Side-chain choices for a nanobody against a KTSC domain protein

The starting design is a nanobody (VHH) that lies against a KTSC domain-containing protein from Variovorax, using its framework as well as all three CDR loops. The structures are predicted, and every outcome is computed from them rather than measured.

Target sequence: MNTYRTLNQATGVARTLSAQDRTVIVYRTSDERYVTASPKDPVLGTIEGVYRNGYAVRTVLTRG

Starting design: QVQLVESGGGLVQPGGSLRLSCAASGFTSDDYQDTWVRQAPGKGPEWIATILWNGRTYYADSTKGRFTISRDNAKNTLYLQMTSLKPEDTALYYCARFDYDPYIGDFIYYRGPGTQVTVSS

Here is the predicted structure of the unmutated complex.
């Protein structure tokens, strides 16, 4: 299962799945569920966090 | 070094059309995906559409049939064609790219600063 009712549940799973240098995305769907995904999966929502080795990866805001 | 810059926003009457652009520069990987997201004042971000490196597209139900995501790879530019605009489409629209950054050695989520769309009669 890769879909969770709360951000905290999805985040906990994502941190664990991100072991061994794996990158795991958590995104929120339009119906307020949270999905754990790999970088090769389509992101079908708004990204809530990106995790690697249990740590959050920063989002980069580019400037115009 | 890498940059995403949106343009094409503005004031438009209900029923109108706009095309948003997102110019990408400085990216060297070809294994990425691009999204449009909007955020209305006082609300959380709302996903609009995703396009993969291979051109496959996905849409949120709220705007499906009215908004079209596309990309011109030669110009490294992402587009959102919006039609039948409604006041509830008023928001800051930004593009985002999830891509491998070879300098960092990791996948990074990049966001542009956004372009404002205001639909008002």
């Amino acid at each position: 299962m890769n879909t969770y009712r709360t951000l905290n549940q999805a985040t906990g799973v994502a941190r664990t799945l991100s072991a061994q240098d794996r990158t795991v995305i958590v995104y929120r769907t339009s119906d307020e569920r949270y999905v754990t995904a790999s970088p090769k999966d389509p992101v079908l929502g708004t990204i809530e966090g990106v995790y690697r080795n249990g740590y959050a990866v920063r989002t980069v805001l580019t400037r115009g | 070094q890498v940059q995403l810059v949106e343009s094409g926003g503005g004031l438009v009457q209900p029923g109108g059309s706009l095309r948003l652009s997102c110019a990408a520069s400085g990216f060297t990987s070809d294994d990425y995906q691009d999204t449009w997201v909007r955020q209305a004042p006082g609300k959380g971000p709302e996903w609009i559409a995703t396009i993969l490196w291979n051109g496959r597209t996905y849409y949120a139900d709220s705007t499906k049939g009215r908004f079209t995501i596309s990309r011109d790879n030669a110009k490294n530019t992402l587009y959102l064609q919006m039609t039948s605009l409604k006041p509830e489409d008023t928001a800051l629209y930004y593009c985002a790219r999830f891509d491998y950054d070879p300098y960092i050695g990791d996948f990074i989520y990049y966001r542009g600063p956004g372009t404002q769309v205001t639909v008002s009669s």

Numbering is sequential along each chain, not by an antibody scheme, and residues belong to the binder unless marked as the target's.

CDR1 and CDR2 meet the target loop running from P39 to G45. D31 forms a salt bridge with target K40, Q33 and T50 hydrogen-bond to the loop's backbone, and L52, Y58 and framework W47 rest against it. In CDR3, F98 covers a hydrophobic patch made of target I25, P39, I47 and V50, while D106 pairs with target R52. Y109 and framework R111 form backbone hydrogen bonds with the target strand at V60 and T62. This design is the first lead.

The first candidate carries F98->I + Y109->K, and its predicted interface is plausibly less stable. I98 keeps target I25 and I47 but no longer reaches target P39 or V50, leaving part of the patch uncovered. K109 retains the tyrosine's contacts and adds a hydrogen bond to the backbone of target I47. Either substitution could be responsible.

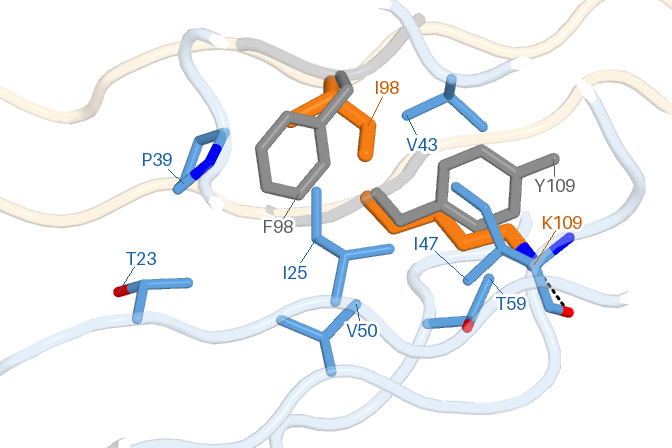
F98->I + Y109->K, with old side chains in gray, new ones in orange and target residues, including I25, P39, I47 and T59, in blue. Here and below, any dashes link polar atoms that lie close in one sampled model; the description keeps to bonds found in a majority of the models.

Per the model, Y109->R alone probably impairs recognition of the target. Arginine preserves the packing against target I47 and T59 and adds a hydrogen bond to each, so lost contacts do not explain the result. A positive charge may be unwelcome here, and new hydrogen bonds need not repay the cost of stripping water from a charged group.

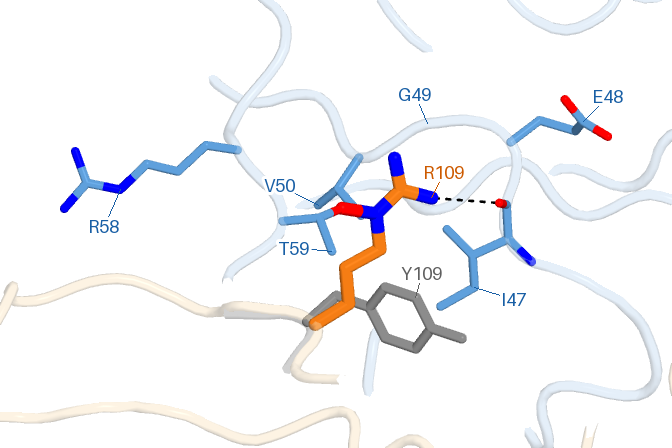
Y109->R beside target I47, R58 and T59.

The CDR2 variant T50->R + Y58->L is predicted to bind worse than the starting design. L58 still touches target P42 and L44, and R50 bonds to the backbone of target G45 as well as V43. However, Q33 loses its hydrogen bonds to target D41 and V43 and its contact with target P42. The local gain seems to come at a neighbor's expense.

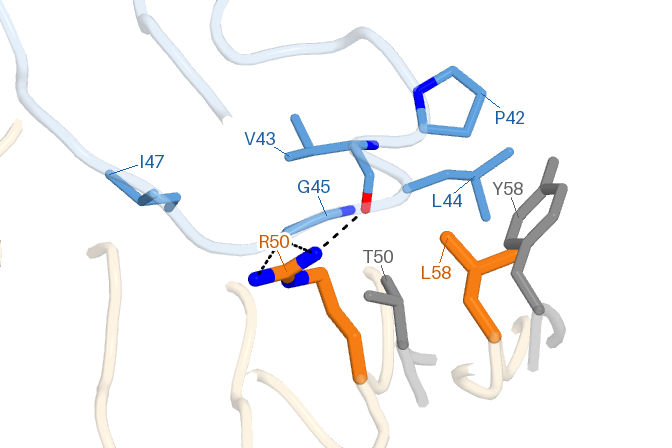
T50->R + Y58->L along target P42, V43, L44 and G45.

The modelled interface after F98->W + Y109->D is plausibly more stable, and this candidate becomes the current lead. Tryptophan covers the same patch as phenylalanine, extends to target V43 and hydrogen-bonds to the backbone of target P39, a bond Q33 gives up. D109 keeps only the contact with target I47. Its negative charge may suit a region near target R58, but the two substitutions cannot be credited separately.

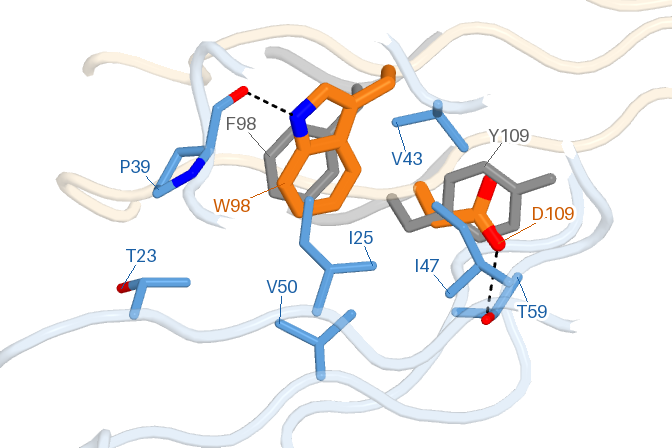
F98->W + Y109->D with target I25, P39, V43, I47 and T59.

According to the model, F107->I probably impairs recognition severely. In the current lead, this CDR3 phenylalanine lies against target P39 and K40. Isoleucine instead contacts target I25 and V50, while W98 loses target V50 and its hydrogen bond to target P39. The branched side chain appears to intrude on the patch served by position 98.

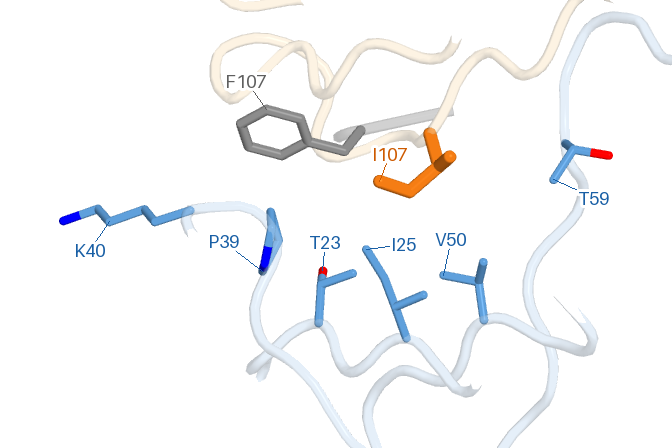
F107->I among target I25, P39, K40 and V50.

The D106->S + F107->Q + D109->L variant is expected to bind far worse than the current lead. It removes the charge that pairs with target R52, the ring on target P39 and the aspartate beside target I47. The model cannot place this binder reliably, so the new contacts are unknown.

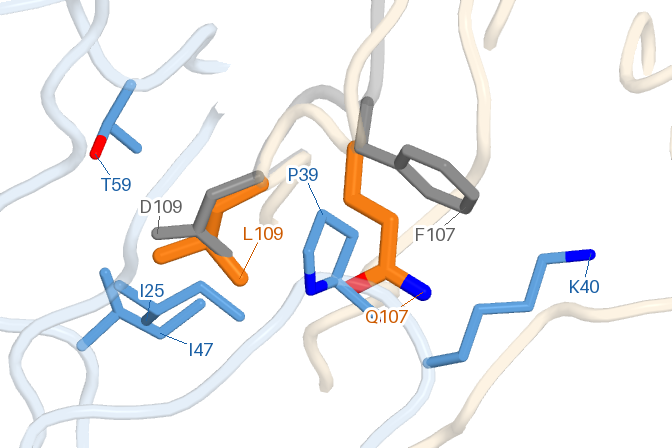
F107->Q + D109->L, laid onto the earlier design's pose, near target P39, K40, I47 and T59.

After D109->G + Y110->G, the predicted interface is plausibly much less stable. The contact between D109 and target I47 disappears, and both glycines only graze the target strand around V60 and L61. Y110 has no consistent target contact to lose, but consecutive glycines may make this end of CDR3 too flexible. W98 also loses part of its hold on the patch.

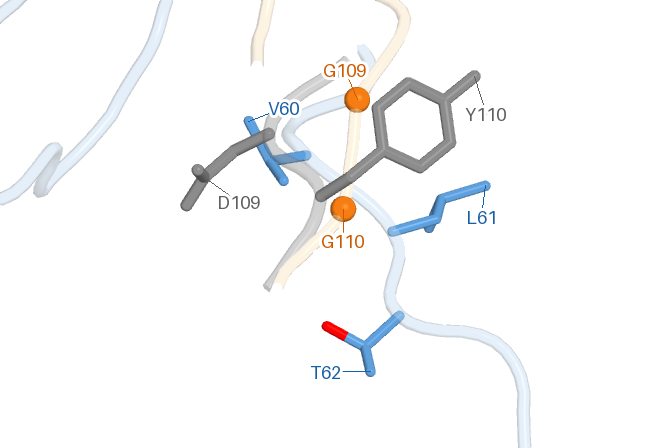
D109->G + Y110->G beside target V60, L61 and T62, with the old binder laid onto the new pose.

The model suggests that T50->W greatly impairs recognition. The small threonine hydrogen-bonds to the backbone of target V43 and sits against target L44. With tryptophan, no dependable binding arrangement emerges. A reasonable inference, consistent with the earlier arginine variant, is that this position has little room for bulk.

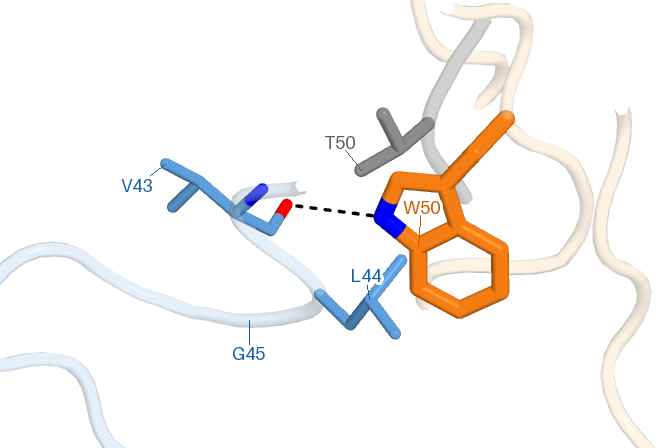
T50->W next to target V43, L44 and G45.

The D106->T variant is predicted to bind about as well as the current lead, which stays in place. A hydrogen bond to target R52 replaces the salt bridge. A neutral polar partner therefore seems adequate for this arginine, perhaps because water already screens much of the attraction between the charges.

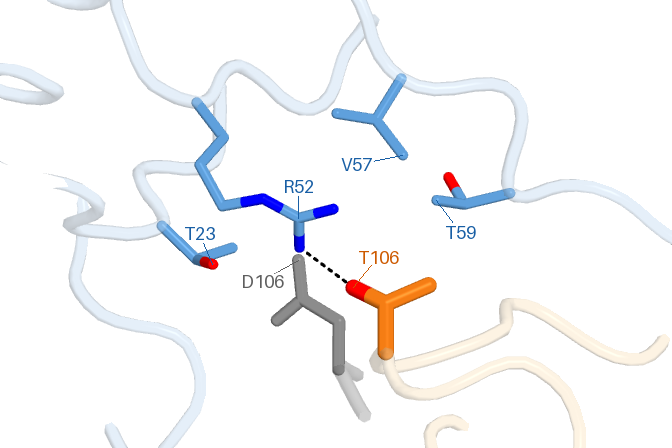
D106->T with target T23, R52 and V57.

With Y110->W, the computed interface is plausibly far less stable. The tyrosine has no persistent target partner in the current lead, and tryptophan only brushes target L61, while framework P113 loses contact with target G64. These small changes do not explain so large a decline.

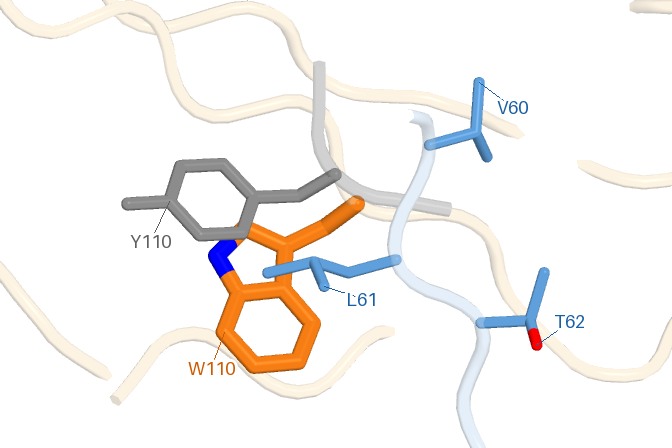
Y110->W near target V60, L61 and T62.

Per the model, D106->I + F107->L + D109->K probably weakens recognition sharply. The binder shifts, and all three positions now lie along the target stretch from T59 to T62. New backbone hydrogen bonds form there, but the salt bridge to target R52 is gone, and neither position 107 nor W98 touches target P39. The extra strand pairing apparently cannot make up for these losses.

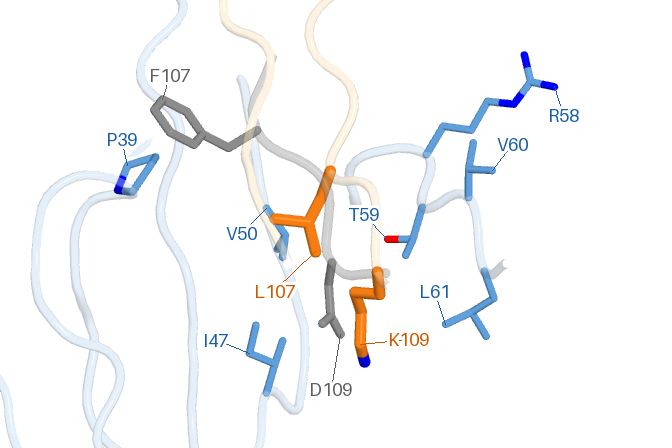
F107->L + D109->K with target P39, T59, V60 and L61.

The W53->Y + D106->E + F107->Y variant is predicted to bind better, and all three substitutions pass into the current lead. Glutamate, one carbon longer than aspartate, keeps the salt bridge to target R52 and also reaches target V57. Y107 keeps an aromatic ring on target P39, and Y58 regains contact with target P42. Position 53 in CDR2 makes no lasting target contact with either side chain. The share due to each substitution is unresolved.

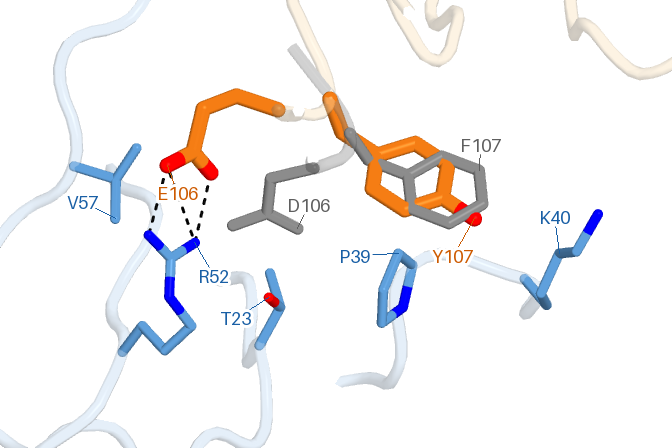
D106->E + F107->Y facing target P39, K40, R52 and V57.

The modelled interface after D99->E + I108->Y + D109->Y is plausibly less stable than that of the new lead. Position 99 has no steady partner before or after. Position 108 moves from target V60 to L61, Y109 pairs with the backbone of target T59 and L61, and R111 loses its hydrogen bond to target I47. This suggests a less favorable alignment of CDR3 along the strand.

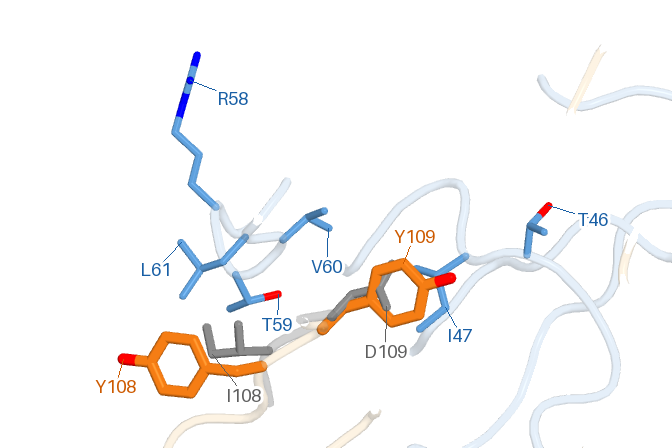
I108->Y + D109->Y alongside target I47, T59, V60 and L61.

In the model, W98->L probably enhances recognition, so leucine joins the current lead. It keeps target I25, P39 and I47 while giving up target V43, V50 and the hydrogen bond to target P39. Q33 recovers that bond, the G105 backbone bonds to target R52, and Y107 reaches target T23. The smaller side chain may let its neighbors settle more closely, a reminder to judge a substitution by the whole interface.

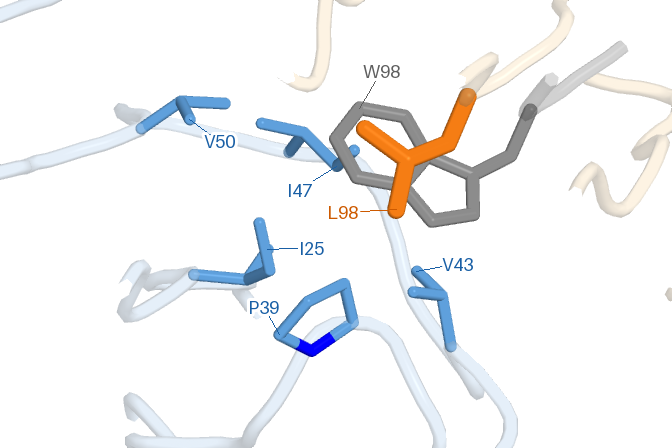
W98->L against target I25, P39, V43, I47 and V50.

The L52->R + L98->I + Y107->M variant is expected to bind worse. The binder's new R52 adds a hydrogen bond to the backbone of target K40, but D31 loses its salt bridge to that lysine, and methionine lacks the hydrogen bond that Y107 makes to it in the current lead. Q33 also loses its bond to target P39. As in the first candidate, I98 misses that proline, hinting that the position of the branch matters, although isoleucine is not tested alone here either.

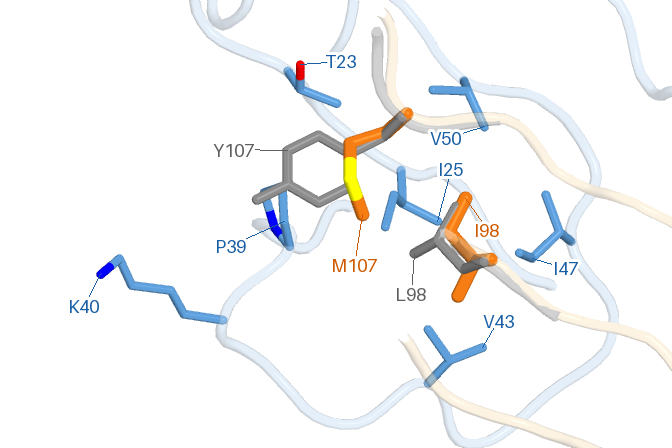
L98->I + Y107->M among target T23, I25, P39, K40 and I47.

After Y107->L + D109->Y, the predicted interface is plausibly much less stable. Both positions keep their packing, and L107 adds target I25, but the hydrogen bonds to target K40 and T59 vanish. The D31 salt bridge also goes, and both Q33 and L98 let go of target P39. Added hydrophobic contact seems a poor exchange for this polar network.

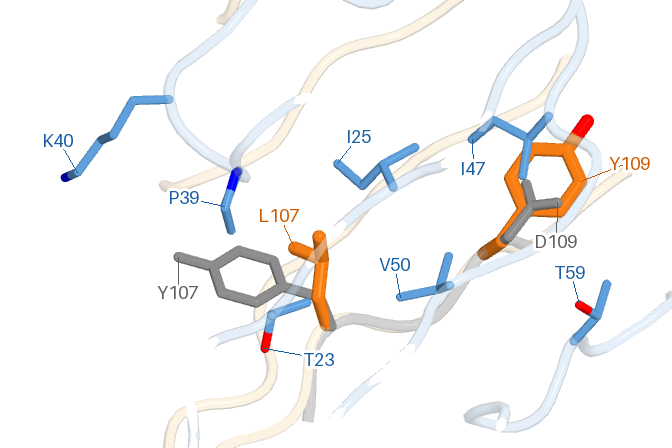
Y107->L + D109->Y with target I25, P39, K40, I47 and T59.

The best design of the series is the lead that emerges from W98->L. Relative to the start it carries W53->Y + F98->L + D106->E + F107->Y + Y109->D, and it is predicted to bind far better, with a confidently modelled interface.

Final design: QVQLVESGGGLVQPGGSLRLSCAASGFTSDDYQDTWVRQAPGKGPEWIATILYNGRTYYADSTKGRFTISRDNAKNTLYLQMTSLKPEDTALYYCARLDYDPYIGEYIDYRGPGTQVTVSS

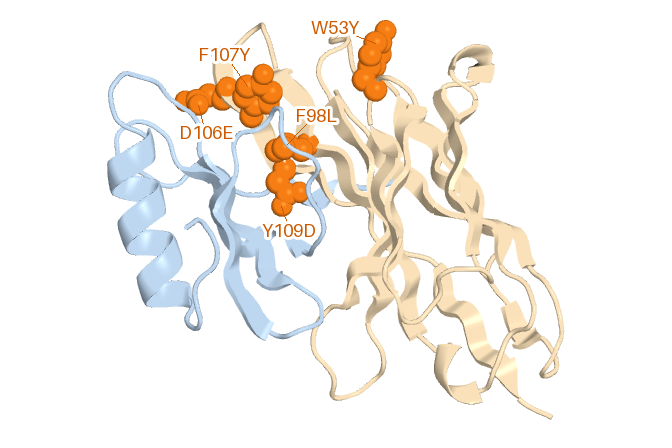
The whole final complex, with the target in pale blue, the binder in pale orange and side chains that differ from the start as orange spheres.

The predictions favor a binder that holds the target's P39 to G45 loop, its hydrophobic patch and its V60 to T62 strand together. At the loop, this means an acidic D31 for target K40, with Q33 and a small polar T50 bonding to the backbone. At the patch, position 98 does best with a hydrophobic side chain that reaches target I25, P39 and I47, leucine ranking above tryptophan, while position 107 favors an aromatic ring on target P39. Position 106 suits an acidic or neutral polar partner for target R52. Along the strand, the favored arrangement has aspartate at 109, tyrosine at 110 and backbone pairing through D109 and R111, although the aspartate is only ever tested alongside other changes.

The predictions disfavor bulk at 50, isoleucine at 107, positive charge at 109, tryptophan at 110 and paired glycines at 109 and 110. They also caution against gaining a contact at one position while breaking its neighbors' hold on target P39 and K40.